User: How can a nanobody grip a site that mixes greasy side chains with acidic and polar groups? The target is a nucleotidyltransferase family protein from Bacteroidota.

Target sequence: MIPQQAAIQHYFGSQPVQKAYLFGSQARGEATTDSDIDILVELEPMVSLFDFVRMKLQLEDLLHLSVDLVSANGLSPHVKPYIDQDKMLIYEKTAN

Starting nanobody: QVQLQESGGGLVQAGGSLRLSCAASGRISSFNAVGWYRQAPGKERELVATIISRRTIIYADSVRGRFTIARDNAKNTVYLQMNSLNPEDTAVYYCNAELFGFLGDGGEDYWGQGTQVTVSS

In silico complex, binder last:
Amino acid sequence: MIPQQAAIQHYFGSQPVQKAYLFGSQARGEATTDSDIDILVELEPMVSLFDFVRMKLQLEDLLHLSVDLVSANGLSPHVKPYIDQDKMLIYEKTAN
Amino acid sequence: QVQLQESGGGLVQAGGSLRLSCAASGRISSFNAVGWYRQAPGKERELVATIISRRTIIYADSVRGRFTIARDNAKNTVYLQMNSLNPEDTAVYYCNAELFGFLGDGGEDYWGQGTQVTVSS
């Protein structure tokens, strides 16, 4: 659980993101107040790399912390099983 | 292009310790994951320890409590401290650095050439 989860959820509601998860220290409840935030996102089709970079930068402006934004489709097969074990869902787009 | 060079391997008696080092030609702080894998003869390469992002550390269950991974960004080096070694730790140890991709493209991984660790009984 992170102190700014509601703000993150609100932000993703306006973005081309299907699901977002915390991983790392935030997902394990071990984070400090100046910790980075590790976010794994499942993106909508056709998202550009520019959109992805913009989301990272806008999240950093929103949170005033460094954000490691990782695309689920781009996640390394070497580490994916370990991240999947610890990840915590923080946003899911609702079907319209 | 990033190059990784391992050092510190060798022969050690069971119960002993070794410290592996991996020097990188690029900034290790820019990678999404940096860590160590190993491969024993006739076995598949397996994770030993990796640092994901800035602080997330994953250890294989077989080494938890005995091995410690650390990163020194100023020296562009990743270390693996291996304590309480046993013969089952005998393997070639590889340094790895990864940049995660985007929609299934653009990901990169880099490997060192490996350093042999041999633990005698």

Expert: It has to cover the greasy surface while giving buried polar groups partners. Every structure and outcome here is computed, and none is measured. Numbering runs sequentially along each chain, without an antibody scheme.

Initially, the binder's CDR3 lays F100, F102 and L103 against hydrophobic target residues, while its CDR2 pairs R54 with target D36. Mutations are always in the binder, and each variant is compared with the template, the best design so far.

User: Would L103F likely compromise the binder's hold?

Expert: Unlikely; the predicted hold stays about the same. The ring touches target L43 and V47 just as leucine does, while binder F102 loses a backbone hydrogen bond to target G74. The template stays.

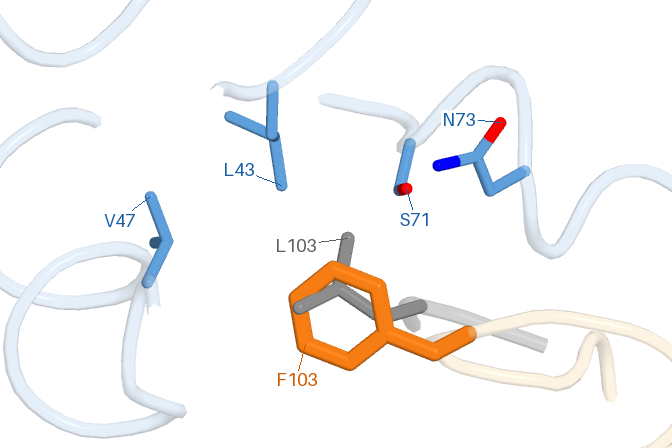
L103F beside target L43 and V47, with the old side chain gray, the new one orange and target residues blue. Each close-up shows one of several predicted models, with close polar atoms joined by dashes; the text goes by what most predictions agree on, which may be fewer bonds.

User: Is G104S favourable for binding?

Expert: It is predicted to be neutral and is not kept. Glycine and serine both only graze target N73, so the added hydroxyl gains no partner.

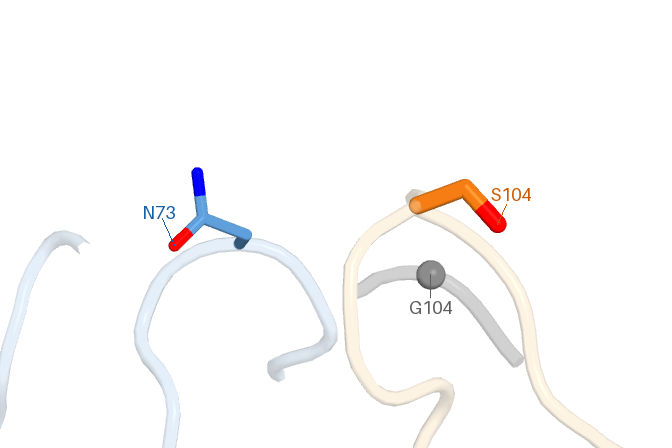
G104S near target N73.

User: Is L99G+L103H worse than the template?

Expert: No, it is predicted to bind better and becomes the template. G99 grazes target G74, where leucine has no steady contact, and H103 trades packing on target L43 and V47 for a light touch on P45 and M46.

The binder shifts, gaining hydrogen bonds from its N32 to the target's S71 backbone and from its Y37 to target S76. Binder F100 leaves target L75 and S76 and sits against L49, F52 and S71. Glycine's flexibility may let CDR3 settle differently, but neither mutation can be credited alone.

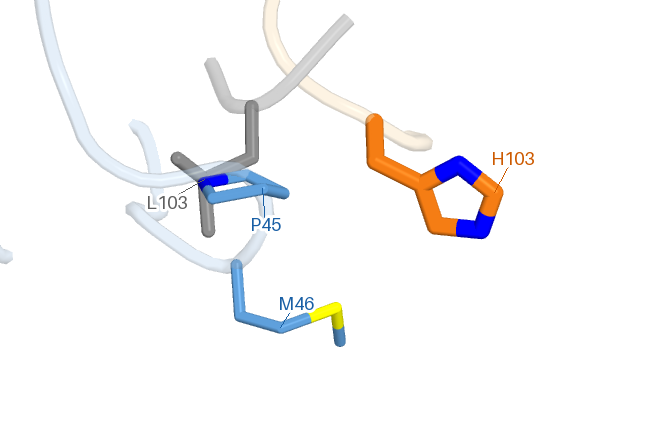
L103H near target P45 and M46, with the old binder laid onto the new pose.

User: Would F100Y loosen the hold?

Expert: Probably not; the modelled hold is similar. Tyrosine preserves the packing on target L49, F52 and S71 and the backbone hydrogen bonds to S71 and G74. Its hydroxyl adds no contact, and phenylalanine stays.

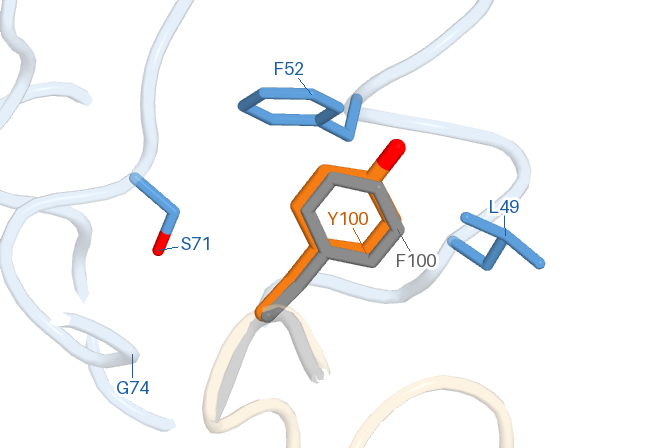
F100Y among target L49, F52, S71 and G74.

User: Does I52F+E98Y favour binding?

Expert: No, it is predicted to be unfavourable. In CDR2, the new ring adds target F23 and L75 to isoleucine's contacts with V70, V79 and I83. However, Y98 lies against target S76 and P77 without glutamate's hydrogen bonds to S76, and binder N32 and Y37 lose their bonds too. The polar losses may outweigh the extra packing.

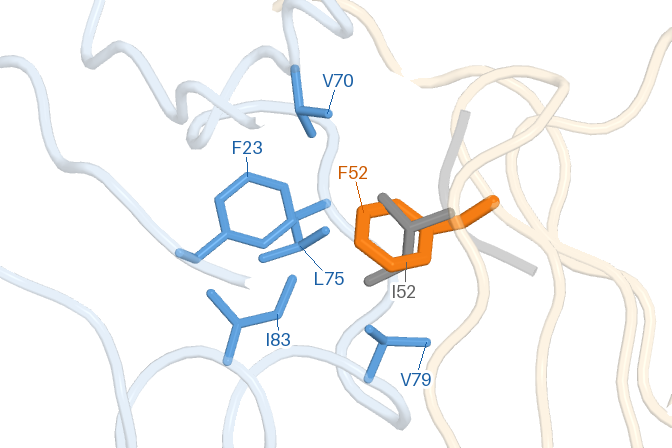
I52F among target F23, V70, L75, V79 and I83.

User: Does F100W bind worse than the template?

Expert: Yes, it is predicted to be far worse, with no reliable binding arrangement. The space by target L49 and F52 accepts phenylalanine or tyrosine, so tryptophan's double ring is plausibly too wide.

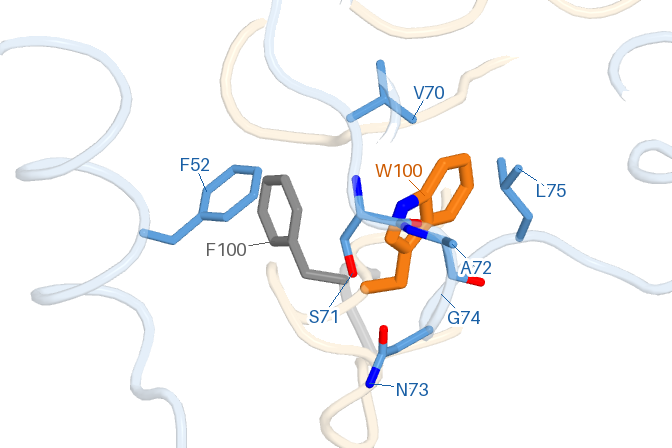
F100W near target F52, S71 and G74, with the variant laid onto the earlier pose.

User: Would F100L compromise the hold?

Expert: Yes, it likely weakens it. Leucine keeps both backbone hydrogen bonds and touches target F52, but loses the packing on L49 and S71. A single flat ring seems to fill this space better.

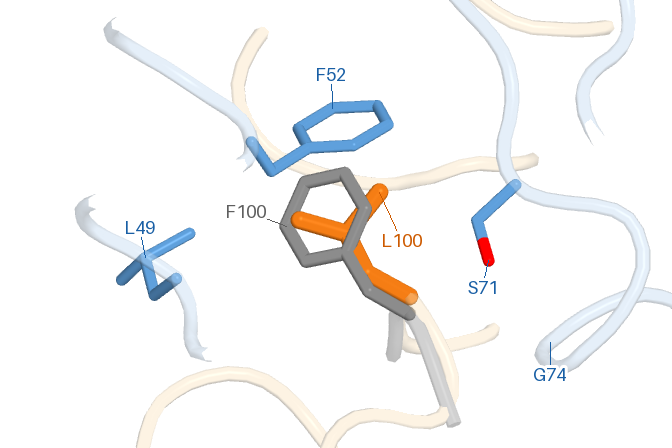
F100L beside target L49, F52, S71 and G74.

User: Is R54H+E98H a favourable change?

Expert: No, predicted binding is worse. Histidine, shorter than arginine and mostly uncharged, loses the salt bridge to target D36. H98 bonds to the target's G74 backbone in place of S76, and binder N32 also moves its bond from target S71 to G74. These replacements apparently fail to compensate.

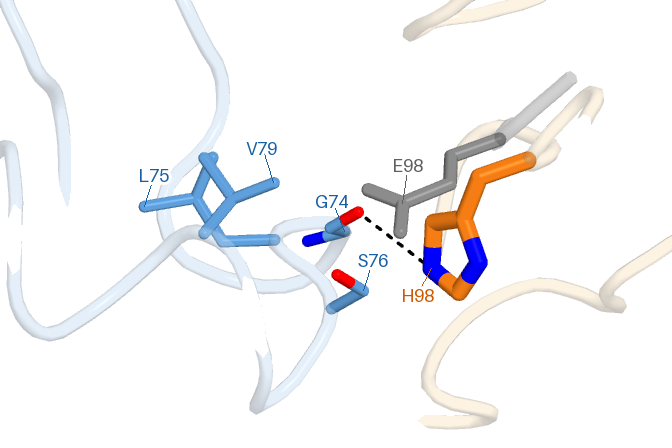
E98H near target G74, L75 and S76.

User: Is S53G worse than the template?

Expert: No, it is predicted to be better, and it joins the template. Serine's hydrogen bond to target D68 disappears, and glycine only brushes D68 and V70. Yet neighbouring binder I52 gains packing on target F23. Removing the side chain may let CDR2 fit more snugly.

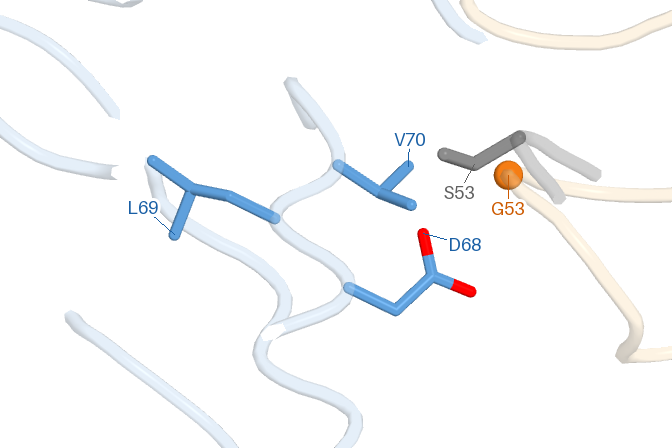
S53G beside target D68, L69 and V70.

User: Would N32K+G101D weaken the hold?

Expert: Yes, severely in the prediction, which finds no dependable pose. In the template, CDR1's N32 bonds to the target's S71 backbone, and G101 skims target N73 and G74. Both mutations bring charge and bulk to an uncharged stretch, and either could be responsible.

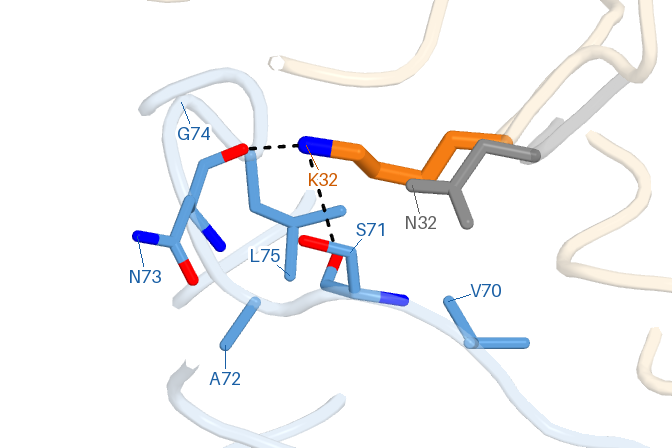
N32K near target V70, S71 and G74.

User: Is F102Y favourable?

Expert: No, it is predicted to be strongly unfavourable. Phenylalanine nestles among target L43, V47, S48, L49 and F52, whereas tyrosine leaves them for P45 and N73. Binder I52 also loses target F23. This largely greasy pocket probably cannot satisfy a buried hydroxyl.

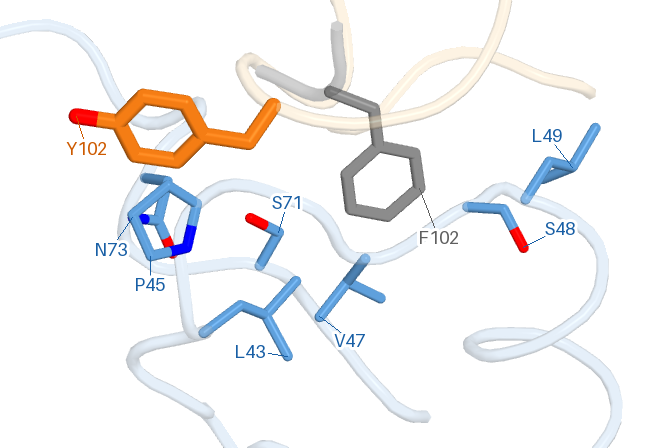
F102Y with target L43, P45, V47, L49 and N73.

User: Is R55L+G99K worse than the template?

Expert: Yes, far worse by prediction. Arginine forms salt bridges with target D36 and D38, while leucine only skirts D34, S35 and D36. K99 finds no steady partner. The pose moves, and binder N32 and Y37 lose their hydrogen bonds. Lost charge pairing and a disturbed CDR3 could both contribute.

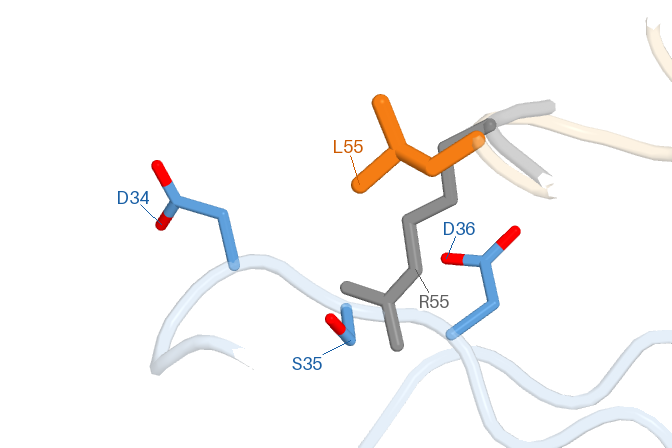
R55L near target D34, S35 and D36, with the old binder laid onto the new pose.

User: Would G99N+F100I compromise the hold?

Expert: Very likely, and greatly; no credible complex emerges. Asparagine adds bulk near target G74, and branched isoleucine replaces the ring against target L49 and F52. Leucine's result suggests that losing the ring explains part of this.

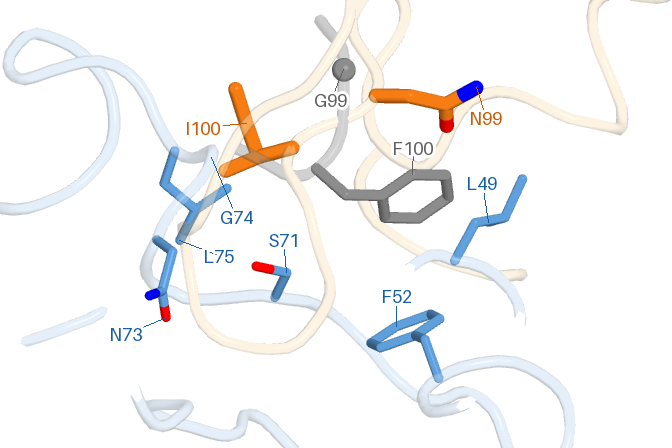
G99N+F100I near target L49, F52 and G74, with the variant laid onto the earlier pose.

User: Does E98S help binding?

Expert: No, it is predicted to be highly unfavourable, leaving the pose uncertain. Glutamate hydrogen-bonds to both the side chain and backbone of target S76. Serine is probably too short to do that job, which tyrosine and histidine also fail to do.

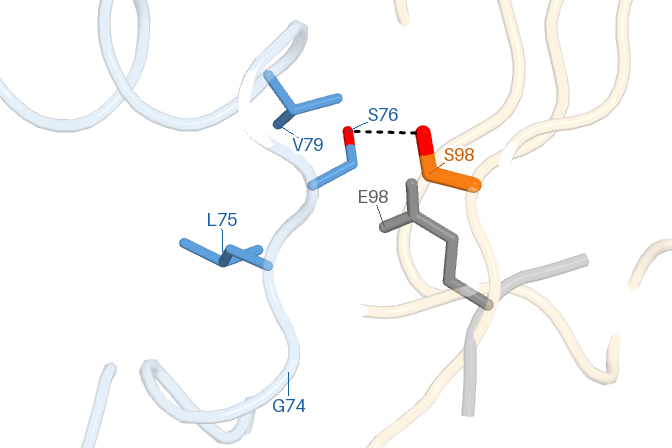
E98S near target G74, L75 and S76.

User: Is T56I+F100I worse than the template?

Expert: Yes, predicted binding is much worse, without a trustworthy pose. T56I removes the hydroxyl from a CDR2 residue resting on target F23, and F100I again removes the ring. With no isolated result for either, their shares are unclear.

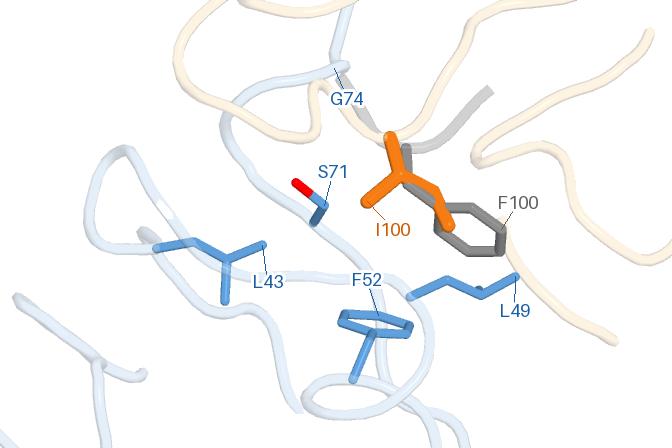
F100I beside target L49, F52 and S71.

User: Would G101W loosen the hold?

Expert: Yes, the expected loss is large. Tryptophan packs against target L43 and N73, where glycine only skims N73 and G74, but binder F100 loses its backbone bond to target G74. The bulk probably distorts the loop's fit.

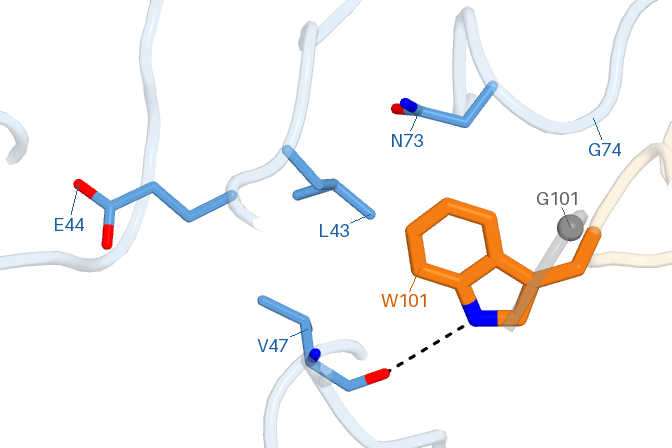
G101W near target L43, N73 and G74.

User: Is R54N+I58L favourable?

Expert: No, it is predicted to be unfavourable. Asparagine keeps the contacts with target D68 but loses the D36 salt bridge. In CDR2, L58 retains target Y82 but loses I83, suggesting that branching matters. Either loss could explain the decline.

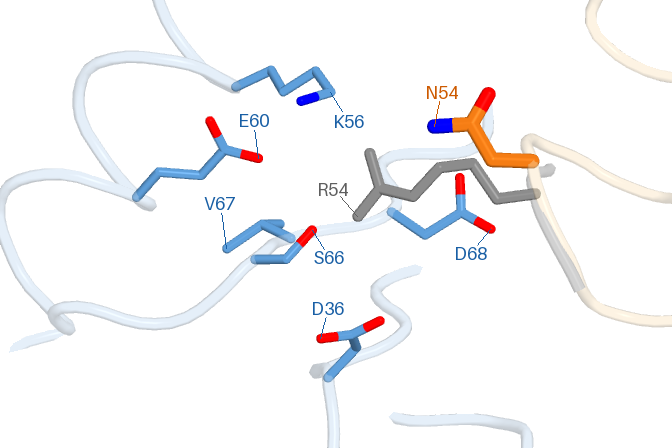
R54N near target D36 and D68.

User: Is G53M+D105T worse than the template?

Expert: Yes, it is modelled as far worse. Methionine presses against target D68 and V70, and T105 loses aspartate's faint contact with target L49. The binder shifts, losing its N32 and Y37 hydrogen bonds. Crowding at binder position 53 would fit glycine's advantage over serine, though D105T may contribute.

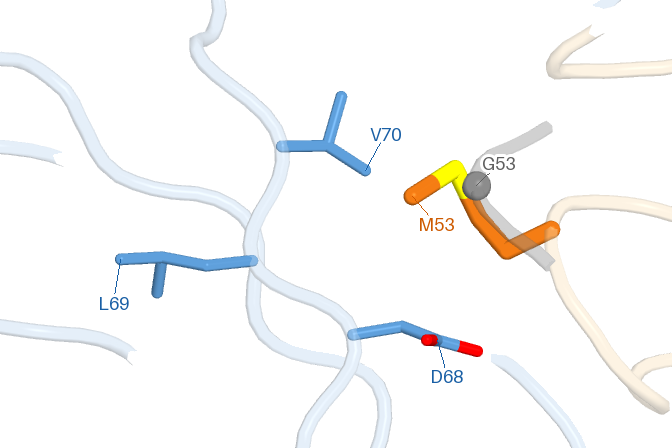
G53M beside target D68, L69 and V70.

User: Would G99R+G101Y compromise the hold?

Expert: Yes, heavily by prediction, with no convincing pose. Two large side chains replace glycines that skim target N73 and G74. They may crowd that stretch or restrict the loop's shape.

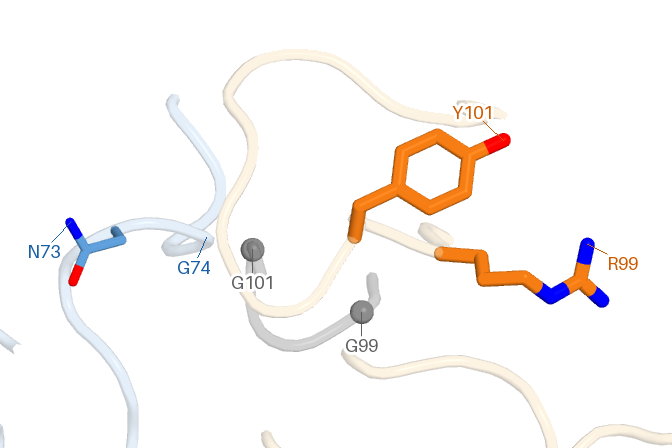
G99R+G101Y near target N73 and G74.

User: Which design is best overall?

Expert: The one carrying S53G+L99G+L103H. It is predicted to bind far better than the start, with moderate confidence in its interface.

Final sequence: QVQLQESGGGLVQAGGSLRLSCAASGRISSFNAVGWYRQAPGKERELVATIIGRRTIIYADSVRGRFTIARDNAKNTVYLQMNSLNPEDTAVYYCNAEGFGFHGDGGEDYWGQGTQVTVSS

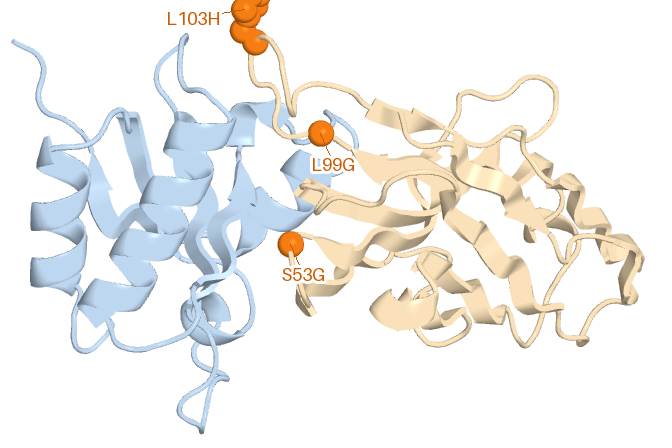
The final complex, with the target pale blue, the binder pale orange and side chains that differ from the start as orange spheres.

User: What does this target want from a binder?

Expert: The predictions favour two aromatic anchors in CDR3: phenylalanine or tyrosine at 100, against target L49 and F52, and phenylalanine at 102, in the pocket around target L43 and V47. They also favour binder E98 bonding to target S76, supported by binder Y37 on S76 and N32 on S71.

In CDR2, they favour I52 and I58 on the target's hydrophobic patch around V79, Y82 and I83, and R54 and R55 facing its acidic D36 and D38, though this evidence comes from paired mutations. Glycine is preferred at binder positions 53, 99 and 101, with 99 also changed only in pairs.

The predictions argue against adding bulk at those glycines, placing tryptophan or an aliphatic side chain at 100, putting a hydroxyl on the ring at 102, or giving up the binder's hydrogen bonds to target S76.